Interviewer: The target is an NAD(P)H-dependent oxidoreductase, with this sequence: MNKQIKVLAFAGGLRRGSYNKALVRCALEECPSNLSIEVFDLEGIPPYNADNEQTPPQSVKDFKDRIRQADALLMATPEYNCSISGVLKNAIDWASRPKEGNPLQGKPVAIMSASTGRFGGVRAQMHLRHCFVFLDMHSINEHQLMLSDAANNVDAKGRVTNEKTHQLMRQLLDALATWTIKLQYQP

The starting minibinder is: SSRERKMIQLVEIVEILFRIWKEEKGLTPEERQWLRDAIKYYTQLAVEFGLSPEEAQELMDRLDEVEAQ

Predicted starting complex, target first:
């Protein structure tokens, strides 16, 4: 059996009822056998402060180490003010600082989003893709997962009830696995 | 090159925006305006990273076609 591809997943919503945490749970349910998904909670990452860049908080060091160890990333974002959450952007800002290296560079990444709106977080996804371009990350572009009308598609237990979303999740994760393998074969 | 890869990724964002426009029915004028502005913005940014004027014009022509529907 080939080694599993290690995926680090994190959601930009901190509250327990976050629709984007529901997407992460959905990813765990739909995870193919050639992937392992580990979830990182962004709650402990403090606001970025350049005064602390040379002595980063332990939570930042831990986060960067987990990114470095992962073969690929899976990011869930809500859409606040037509953009990604401050929590997610803050985590990305910290992770990209050069102290101890930038583990985001070159990393394969898949995006998913949920919102109550019709677009399911597409504007947030485009802003996140903007960041990925300039961080030299390798996003999945042929598969988008956007859960629209999230209030009607996530149950009281935080489970995604939309069957199409589960199917799209499987497709996204399969694509991430394929993409990650392809990038590992590049010299 | 890194620059060419950035250009390609910016064009891929434009392609996603066109797909959204194609797949969504009953877009409001505000929703269409947002898509139009986003497509123009990322096309112009892609030009900054090497997209040719001819290729950029092709994307703008396509935007005009989609909007006329």
């Amino acid at each position: 059996m080939n080694k599993q591809i290690k995926v680090l997943a994190f959601a930009g919503g901190l509250r327990r009822g976050s629709y984007n945490k529901a997407l992460v749970r959905c990813a765990l349910e739909e995870c193919p056998s050639n992937l392992s998904i580990e979830v990182f909670d962004l709650e402990g990452i403090p606001p970025y402060n350049a005064d602390n860049e040379q002595t980063p908080p332990q939570s930042v060091k831990d986060f960067k180490d987990r990114i470095r160890q992962a073969d690929a990333l899976l990011m869930a974002t809500p859409e606040y003010n037509c953009s990604i959450s401050g929590v997610l952007k803050n985590a990305i800002d910290w992770a990209s600082r050069p102290k101890e290296g930038n583990p985001l560079q070159g990393k394969p990444v898949a995006i998913m989003s949920a919102s109550t709106g019709r677009f399911g977080g597409v504007r947030a996804q485009m802003h996140l893709r903007h960041c990925f371009v300039f961080l030299d990350m390798h996003s999945i572009n042929e598969h988008q997962l956007m859960l629209s009308d999230a209030a009607n598609n996530v149950d009281a237990k935080g489970r995604v009830t939309n069957e199409k979303t589960h199917q799209l999740m499987r497709q996204l994760l399969d694509a991430l696995a394929t993409w990650t393998i392809k990038l590992q074969y590049q010299p | 090159s890194s620059r060419e890869r950035k250009m390609i990724q910016l064009v891929e964002i434009v392609e996603i925006l066109f797909r959204i426009w194609k797949e969504e029915k009953g877009l409001t004028p505000e929703e269409r305006q947002w898509l139009r502005d986003a497509i123009k913005y990322y096309t112009q940014l892609a030009v900054e990273f090497g997209l040719s004027p001819e290729e950029a014009q092709e994307l703008m022509d396509r935007l005009d076609e989609v909007e006329a529907q």

Designer: All structures and effects on binding here come from computer models, with no experimental test behind them.

Interviewer: The first step is L10I, in the binder's first helix, where the leucine rests against the target's V133. What happens?

Designer: No real change is expected. Isoleucine keeps that contact, so either hydrophobic shape seems to serve. The working design keeps L10.

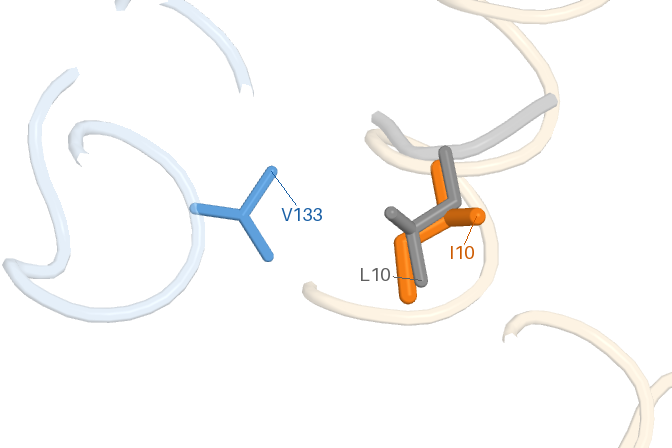
L10I beside the target's V133, with the old side chain in gray, the new one in orange and target residues in blue. Throughout, dashed lines are the polar contacts of just the one model drawn; a bond that most other predictions lack is treated as absent in the text.

Interviewer: What about S2T/L27I/Y42V?

Designer: The binder's S2 grazes the target's D136, L27 in the loop leans on F119, and Y42 in the second helix lies against H130. The combination is expected to hurt and is dropped. The variant has no reliable modeled placement, so I can't trace the loss to a contact or a single edit.

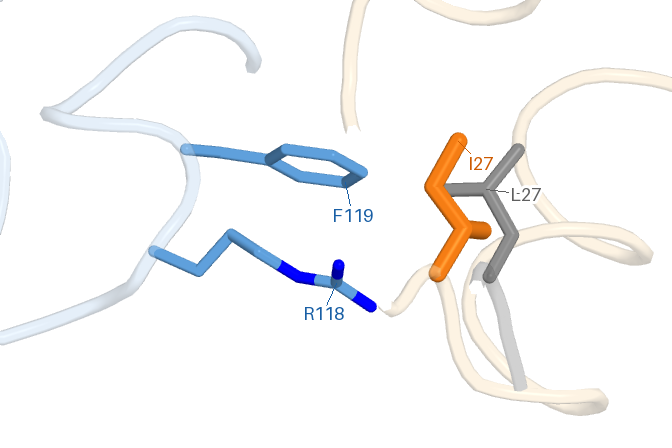
L27I near the target's R118 and F119, with the variant overlaid on the earlier design's pose.

Interviewer: R5K/R19I changes two arginines in the first helix. What do they touch?

Designer: R5 forms a salt bridge with the target's D136, and R19 hydrogen-bonds to its Q144. Replacing them should hurt, so both stay. The binding position becomes uncertain. An isoleucine side chain cannot hydrogen-bond, which may matter, but the lysine could also contribute.

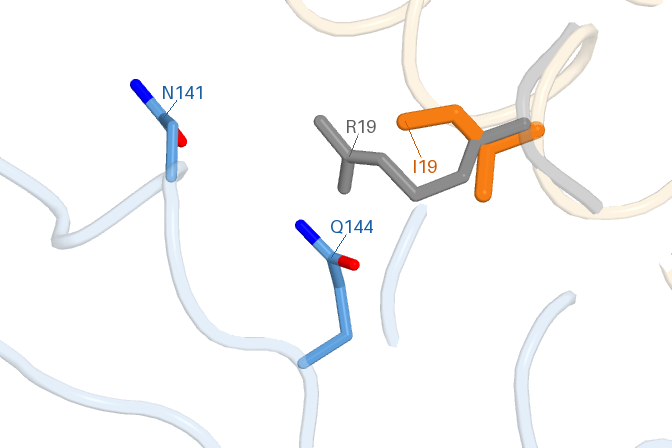
R19I with the target's N141 and Q144.

Interviewer: Next is S2R/R19K/W34Y. S2 skims the target's D136, R19 bonds to Q144, and W34, in the second helix, sits against R123.

Designer: These are expected to help, and all three enter the working design. R2 makes a salt bridge with D136. K19 keeps the Q144 bond and adds one to the target's E142 backbone, while Y34 still rests on R123. The added polar contacts are a plausible reason, though no edit is tested alone.

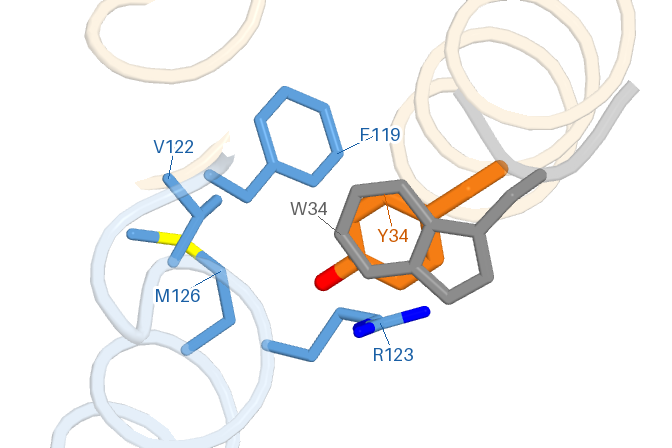
W34Y among the target's F119, V122, R123 and M126.

Interviewer: How does K6S/L17Y fare?

Designer: Both sit in the first helix. K6 lies across the target's V133 and F134 and pairs with D136, and L17 touches M126. This pair is expected to hurt badly and is discarded. No dependable pose emerges. Serine may be too small to cover that hydrophobic patch, or tyrosine too bulky beside M126.

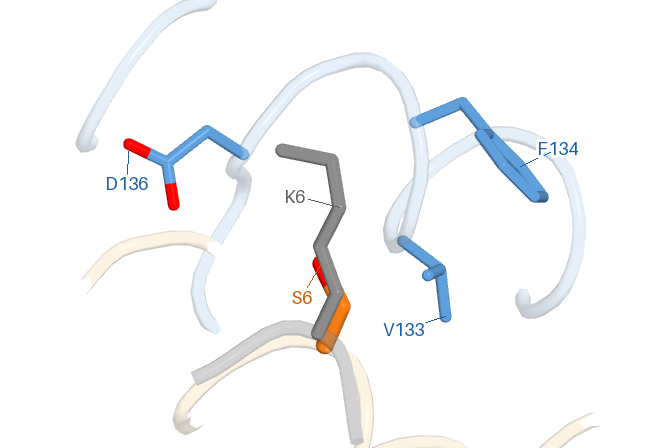
K6S near the target's V133, F134 and D136.

Interviewer: And L27F/Y42T? L27 contacts the target's F119, and Y42 now both touches and hydrogen-bonds to H130.

Designer: The prediction is that it hurts, so neither is kept. F27 still meets F119, which the binder's Y34 also reaches, but T42 retains only the hydrogen bond to H130. Elsewhere the binder loses K6's contact with F134, K19's bond to E142 and K25's backbone bond to R118. Such scattered losses suggest a shift in how it sits.

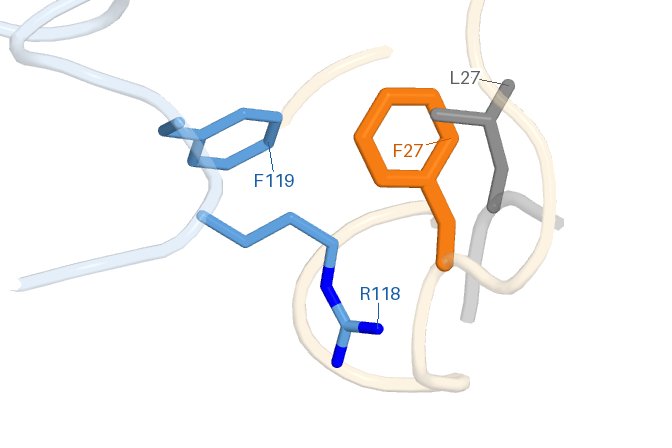
L27F beside the target's R118 and F119.

Interviewer: K6I comes alone, replacing the lysine that touches the target's V133, F134 and D136.

Designer: This one is expected to help, and I6 is carried forward. It keeps the V133 and F134 contacts and gives up the salt bridge. The patch probably suits a hydrophobic side chain better than a charged one, especially with the binder's R2 and R5 available to pair with D136.

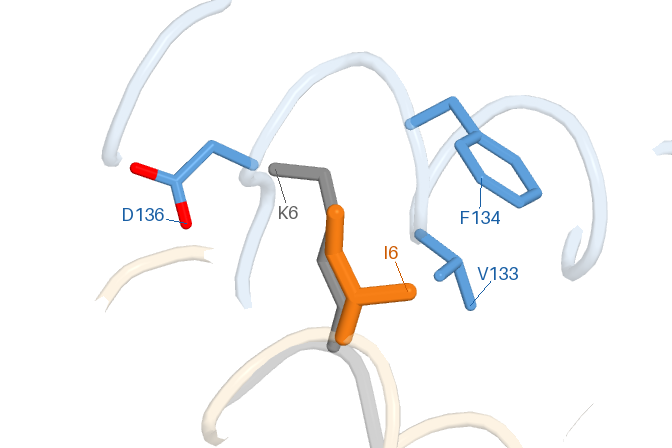
K6I with the target's V133, F134 and D136.

Interviewer: What does G26E/Y42H do?

Designer: G26, in the loop, bonds through its backbone to the target's R118, and Y42 has its ring contact and hydrogen bond with H130. The edits should hurt considerably, and the working design stands. E26 keeps the backbone bond, but H42 hardly reaches H130. That lost contact may matter, as may giving up glycine's flexibility in a loop.

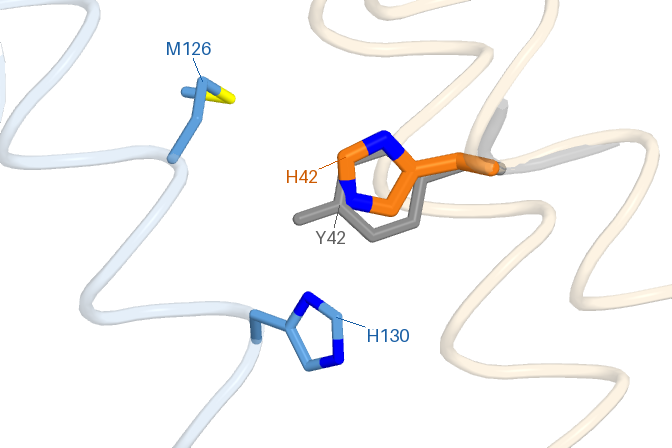
Y42H near the target's M126 and H130.

Interviewer: Then there's E24M/L45E. In the loop, E24 has no stable target contact, and in the second helix, L45 rests on the target's F134.

Designer: Together they are expected to help a great deal, and both join the working design. M24 settles against the target's R118 and F119. E45 keeps touching F134 and adds contact and a hydrogen bond with H130, while the binder's Y42 loses its own bond to that histidine. Methionine probably supplies useful nonpolar surface, and glutamate can pack with its stem while bonding with its tip. I can't divide the credit.

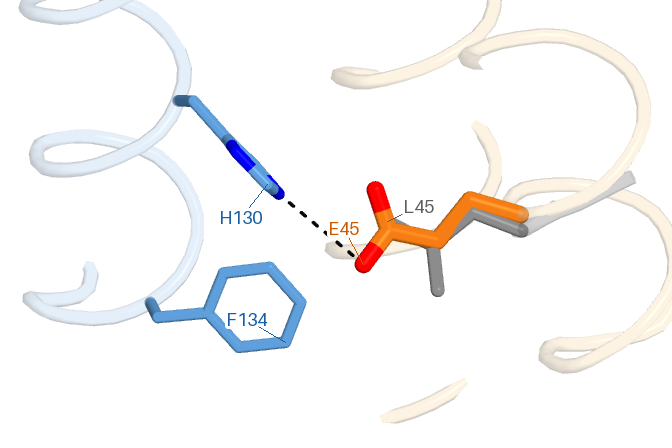
L45E beside the target's H130 and F134.

Interviewer: What about I6L/Y42R, where I6 covers the target's V133 and F134 and Y42 lies on H130?

Designer: The models expect it to hurt severely, so it is set aside. Both new residues keep those partners, but the binder's Y41 loses touch with H130. Arginine may disturb the arrangement around the histidine, or leucine may fit less snugly, though the contacts explain little of so large a drop.

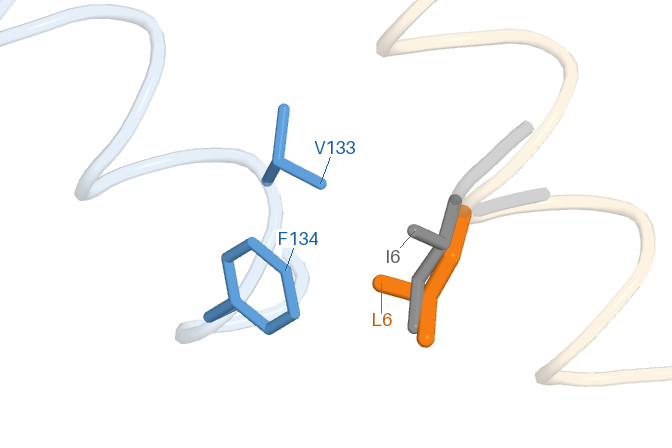
I6L against the target's V133 and F134.

Interviewer: Take L27P/E31D/Y42F. What do the old residues do?

Designer: L27 now just brushes the target's R118. E31, in the second helix, forms a salt bridge with R118 and touches F119, and Y42 contacts H130. The set is expected to hurt and isn't adopted. The replacements preserve those contacts, but the binder's M24 comes away from R118. Proline's rigidity or aspartate's shorter reach might reshape the loop region.

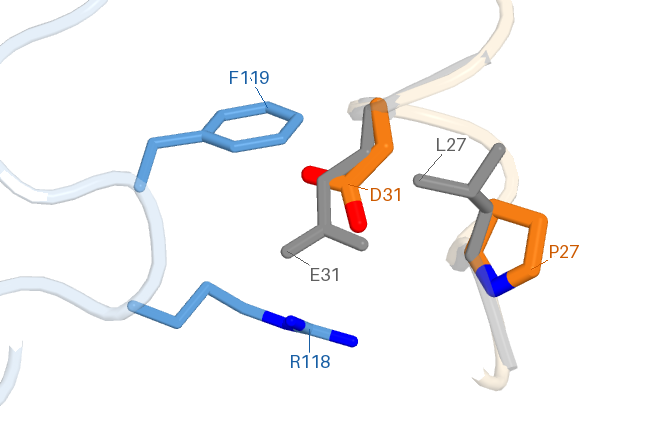
E31D and L27P near the target's R118 and F119.

Interviewer: And K25E/M60L? K25 bonds through its backbone to the target's R118, and M60, in the third helix, has no lasting target contact.

Designer: Predicted binding stays about level, and the working design is unchanged. E25 keeps the bond, presumably because a backbone interaction can survive a reversal of side-chain charge. L60 also stays off the interface.

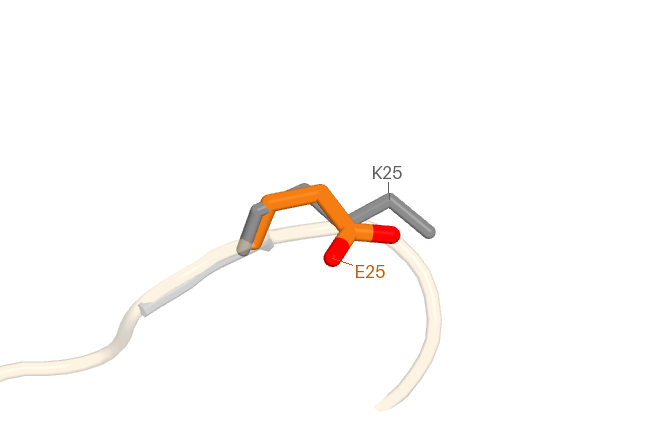
K25E, with no target residue close enough to draw.

Interviewer: In E12Q/M60L/V66L, the first helix's E12 touches and hydrogen-bonds to the target's N141, while the third helix's M60 and V66 make no regular contact.

Designer: That is expected neither to help nor to hurt, and none is kept. Q12 still touches N141 without the hydrogen bond, suggesting that the bond is dispensable. Neither leucine engages the target.

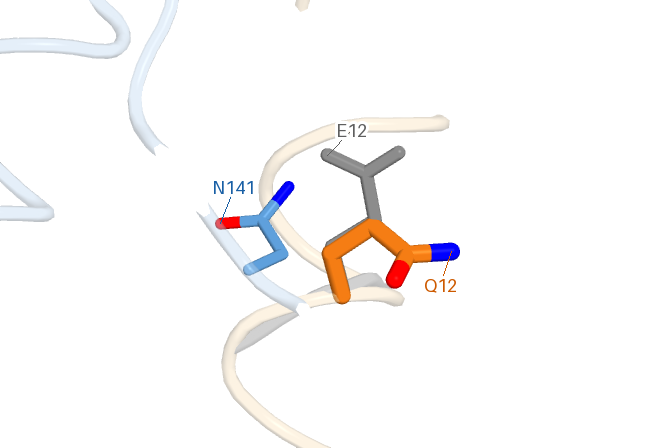
E12Q beside the target's N141.

Interviewer: What comes of L10W/G26E? L10 sits on the target's V133, and G26 now only skims R118.

Designer: It should hurt substantially, so both are left behind. W10 spreads over the target's H130, V133 and F134, but the binder's Y42 and E45 lose their hold on H130. The large ring probably crowds them out. E26 still only skims R118, yet it appears in both heavy losses involving this position, so it remains a suspect too.

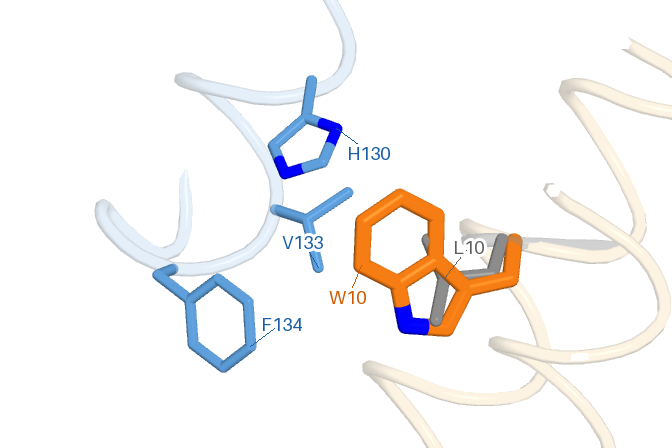
L10W among the target's H130, V133 and F134.

Interviewer: How about R36H/Y42F, both in the second helix? R36 has no consistent target contact, and Y42 rests on the target's H130.

Designer: Little difference is expected, and the working design stays. H36 makes no steady contact either, and F42 keeps the H130 contact. The ring seems sufficient without its hydroxyl, which points toward L27P or E31D in the earlier loss that included Y42F.

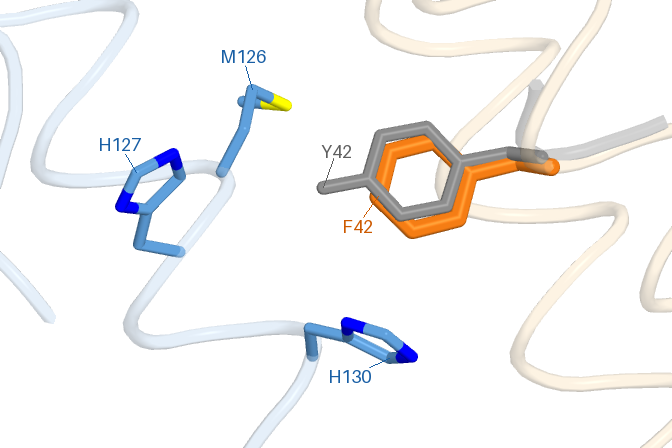
Y42F with the target's M126, H127 and H130.

Interviewer: What does E12Q do by itself, given E12's contact and hydrogen bond with the target's N141?

Designer: Again the expected effect is neutral, so E12 remains. This time glutamine keeps both interactions. Asparagine is an uncharged partner, so a negative charge here is apparently unnecessary.

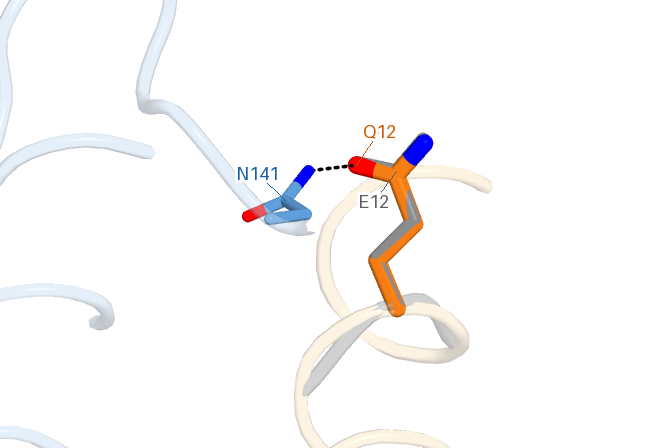
E12Q next to the target's N141.

Interviewer: And V47Q, at a second-helix position with no steady target contact?

Designer: It should make no appreciable difference and isn't taken up. Glutamine doesn't engage the target either, which likely explains the indifference.

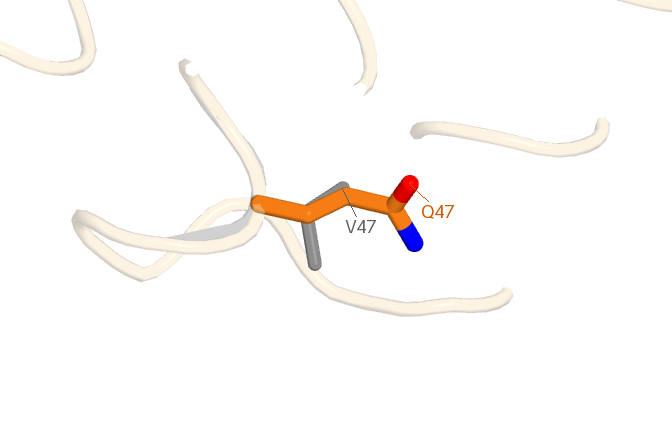
V47Q, with no target residue near enough to show.

Interviewer: What about K25E alone, where the lysine's backbone bonds to the target's R118?

Designer: Binding is expected to be much the same, and K25 stays. The backbone bond persists, and the new negative charge gains no salt bridge with the arginine.

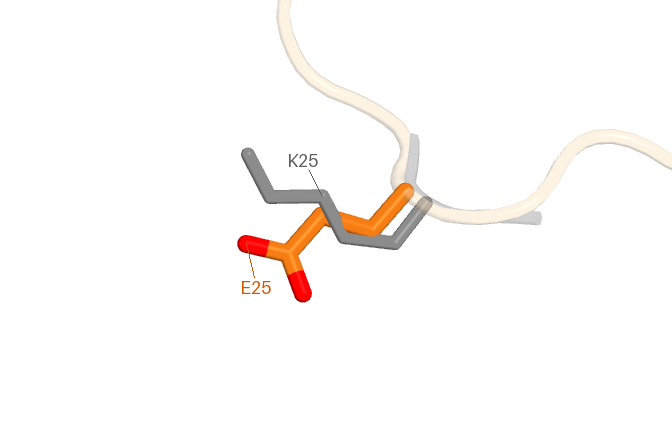
K25E, with no target residue within drawing range.

Interviewer: Which design comes out best overall?

Designer: The one carrying S2R/K6I/R19K/E24M/W34Y/L45E. It is predicted to bind far better than the start, with a confidently modeled interface. Its sequence is: SRRERIMIQLVEIVEILFKIWKEMKGLTPEERQYLRDAIKYYTQEAVEFGLSPEEAQELMDRLDEVEAQ

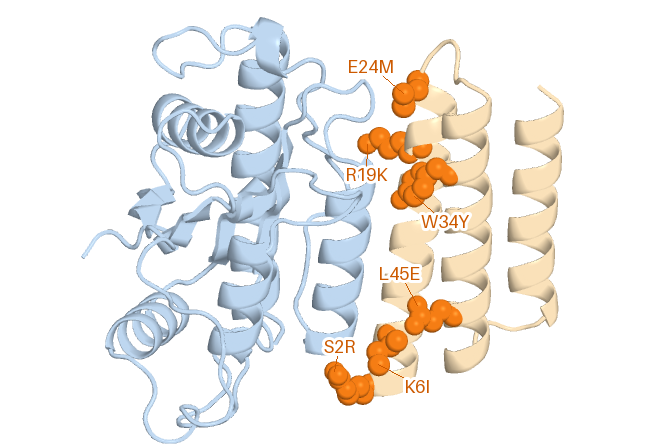
The final complex, with the target in pale blue, the binder in pale orange and side chains that differ from the start as orange spheres.

Interviewer: So what does this target want from a binder?

Designer: The predictions favor a hydrophobic face along the binder's first helix: I6 and a medium-sized residue at 10 by the target's V133 and F134, then I13, I16, L17 and I20 along R129, M126 and V122. Polar contacts border it, with the binder's R2 and R5 at D136, glutamate or glutamine at 12 by N141, and K19 at E142 and Q144.

Around the target's H130 and F134, they favor tyrosine or phenylalanine at 42, alongside the binder's Y41, E45 and F49. At the target's R118 and F119, they favor M24, E31 and Y34, with a backbone bond from position 25, where either charge serves. Several of these residues are never varied, or change only in groups, so their individual worth is uncertain.

The predictions argue against great bulk at 10, glutamate at 26, and small or basic replacements at 42, although each appears only alongside other edits. The changes at 36, 47, 60 and 66, off the interface, offer no predicted gain.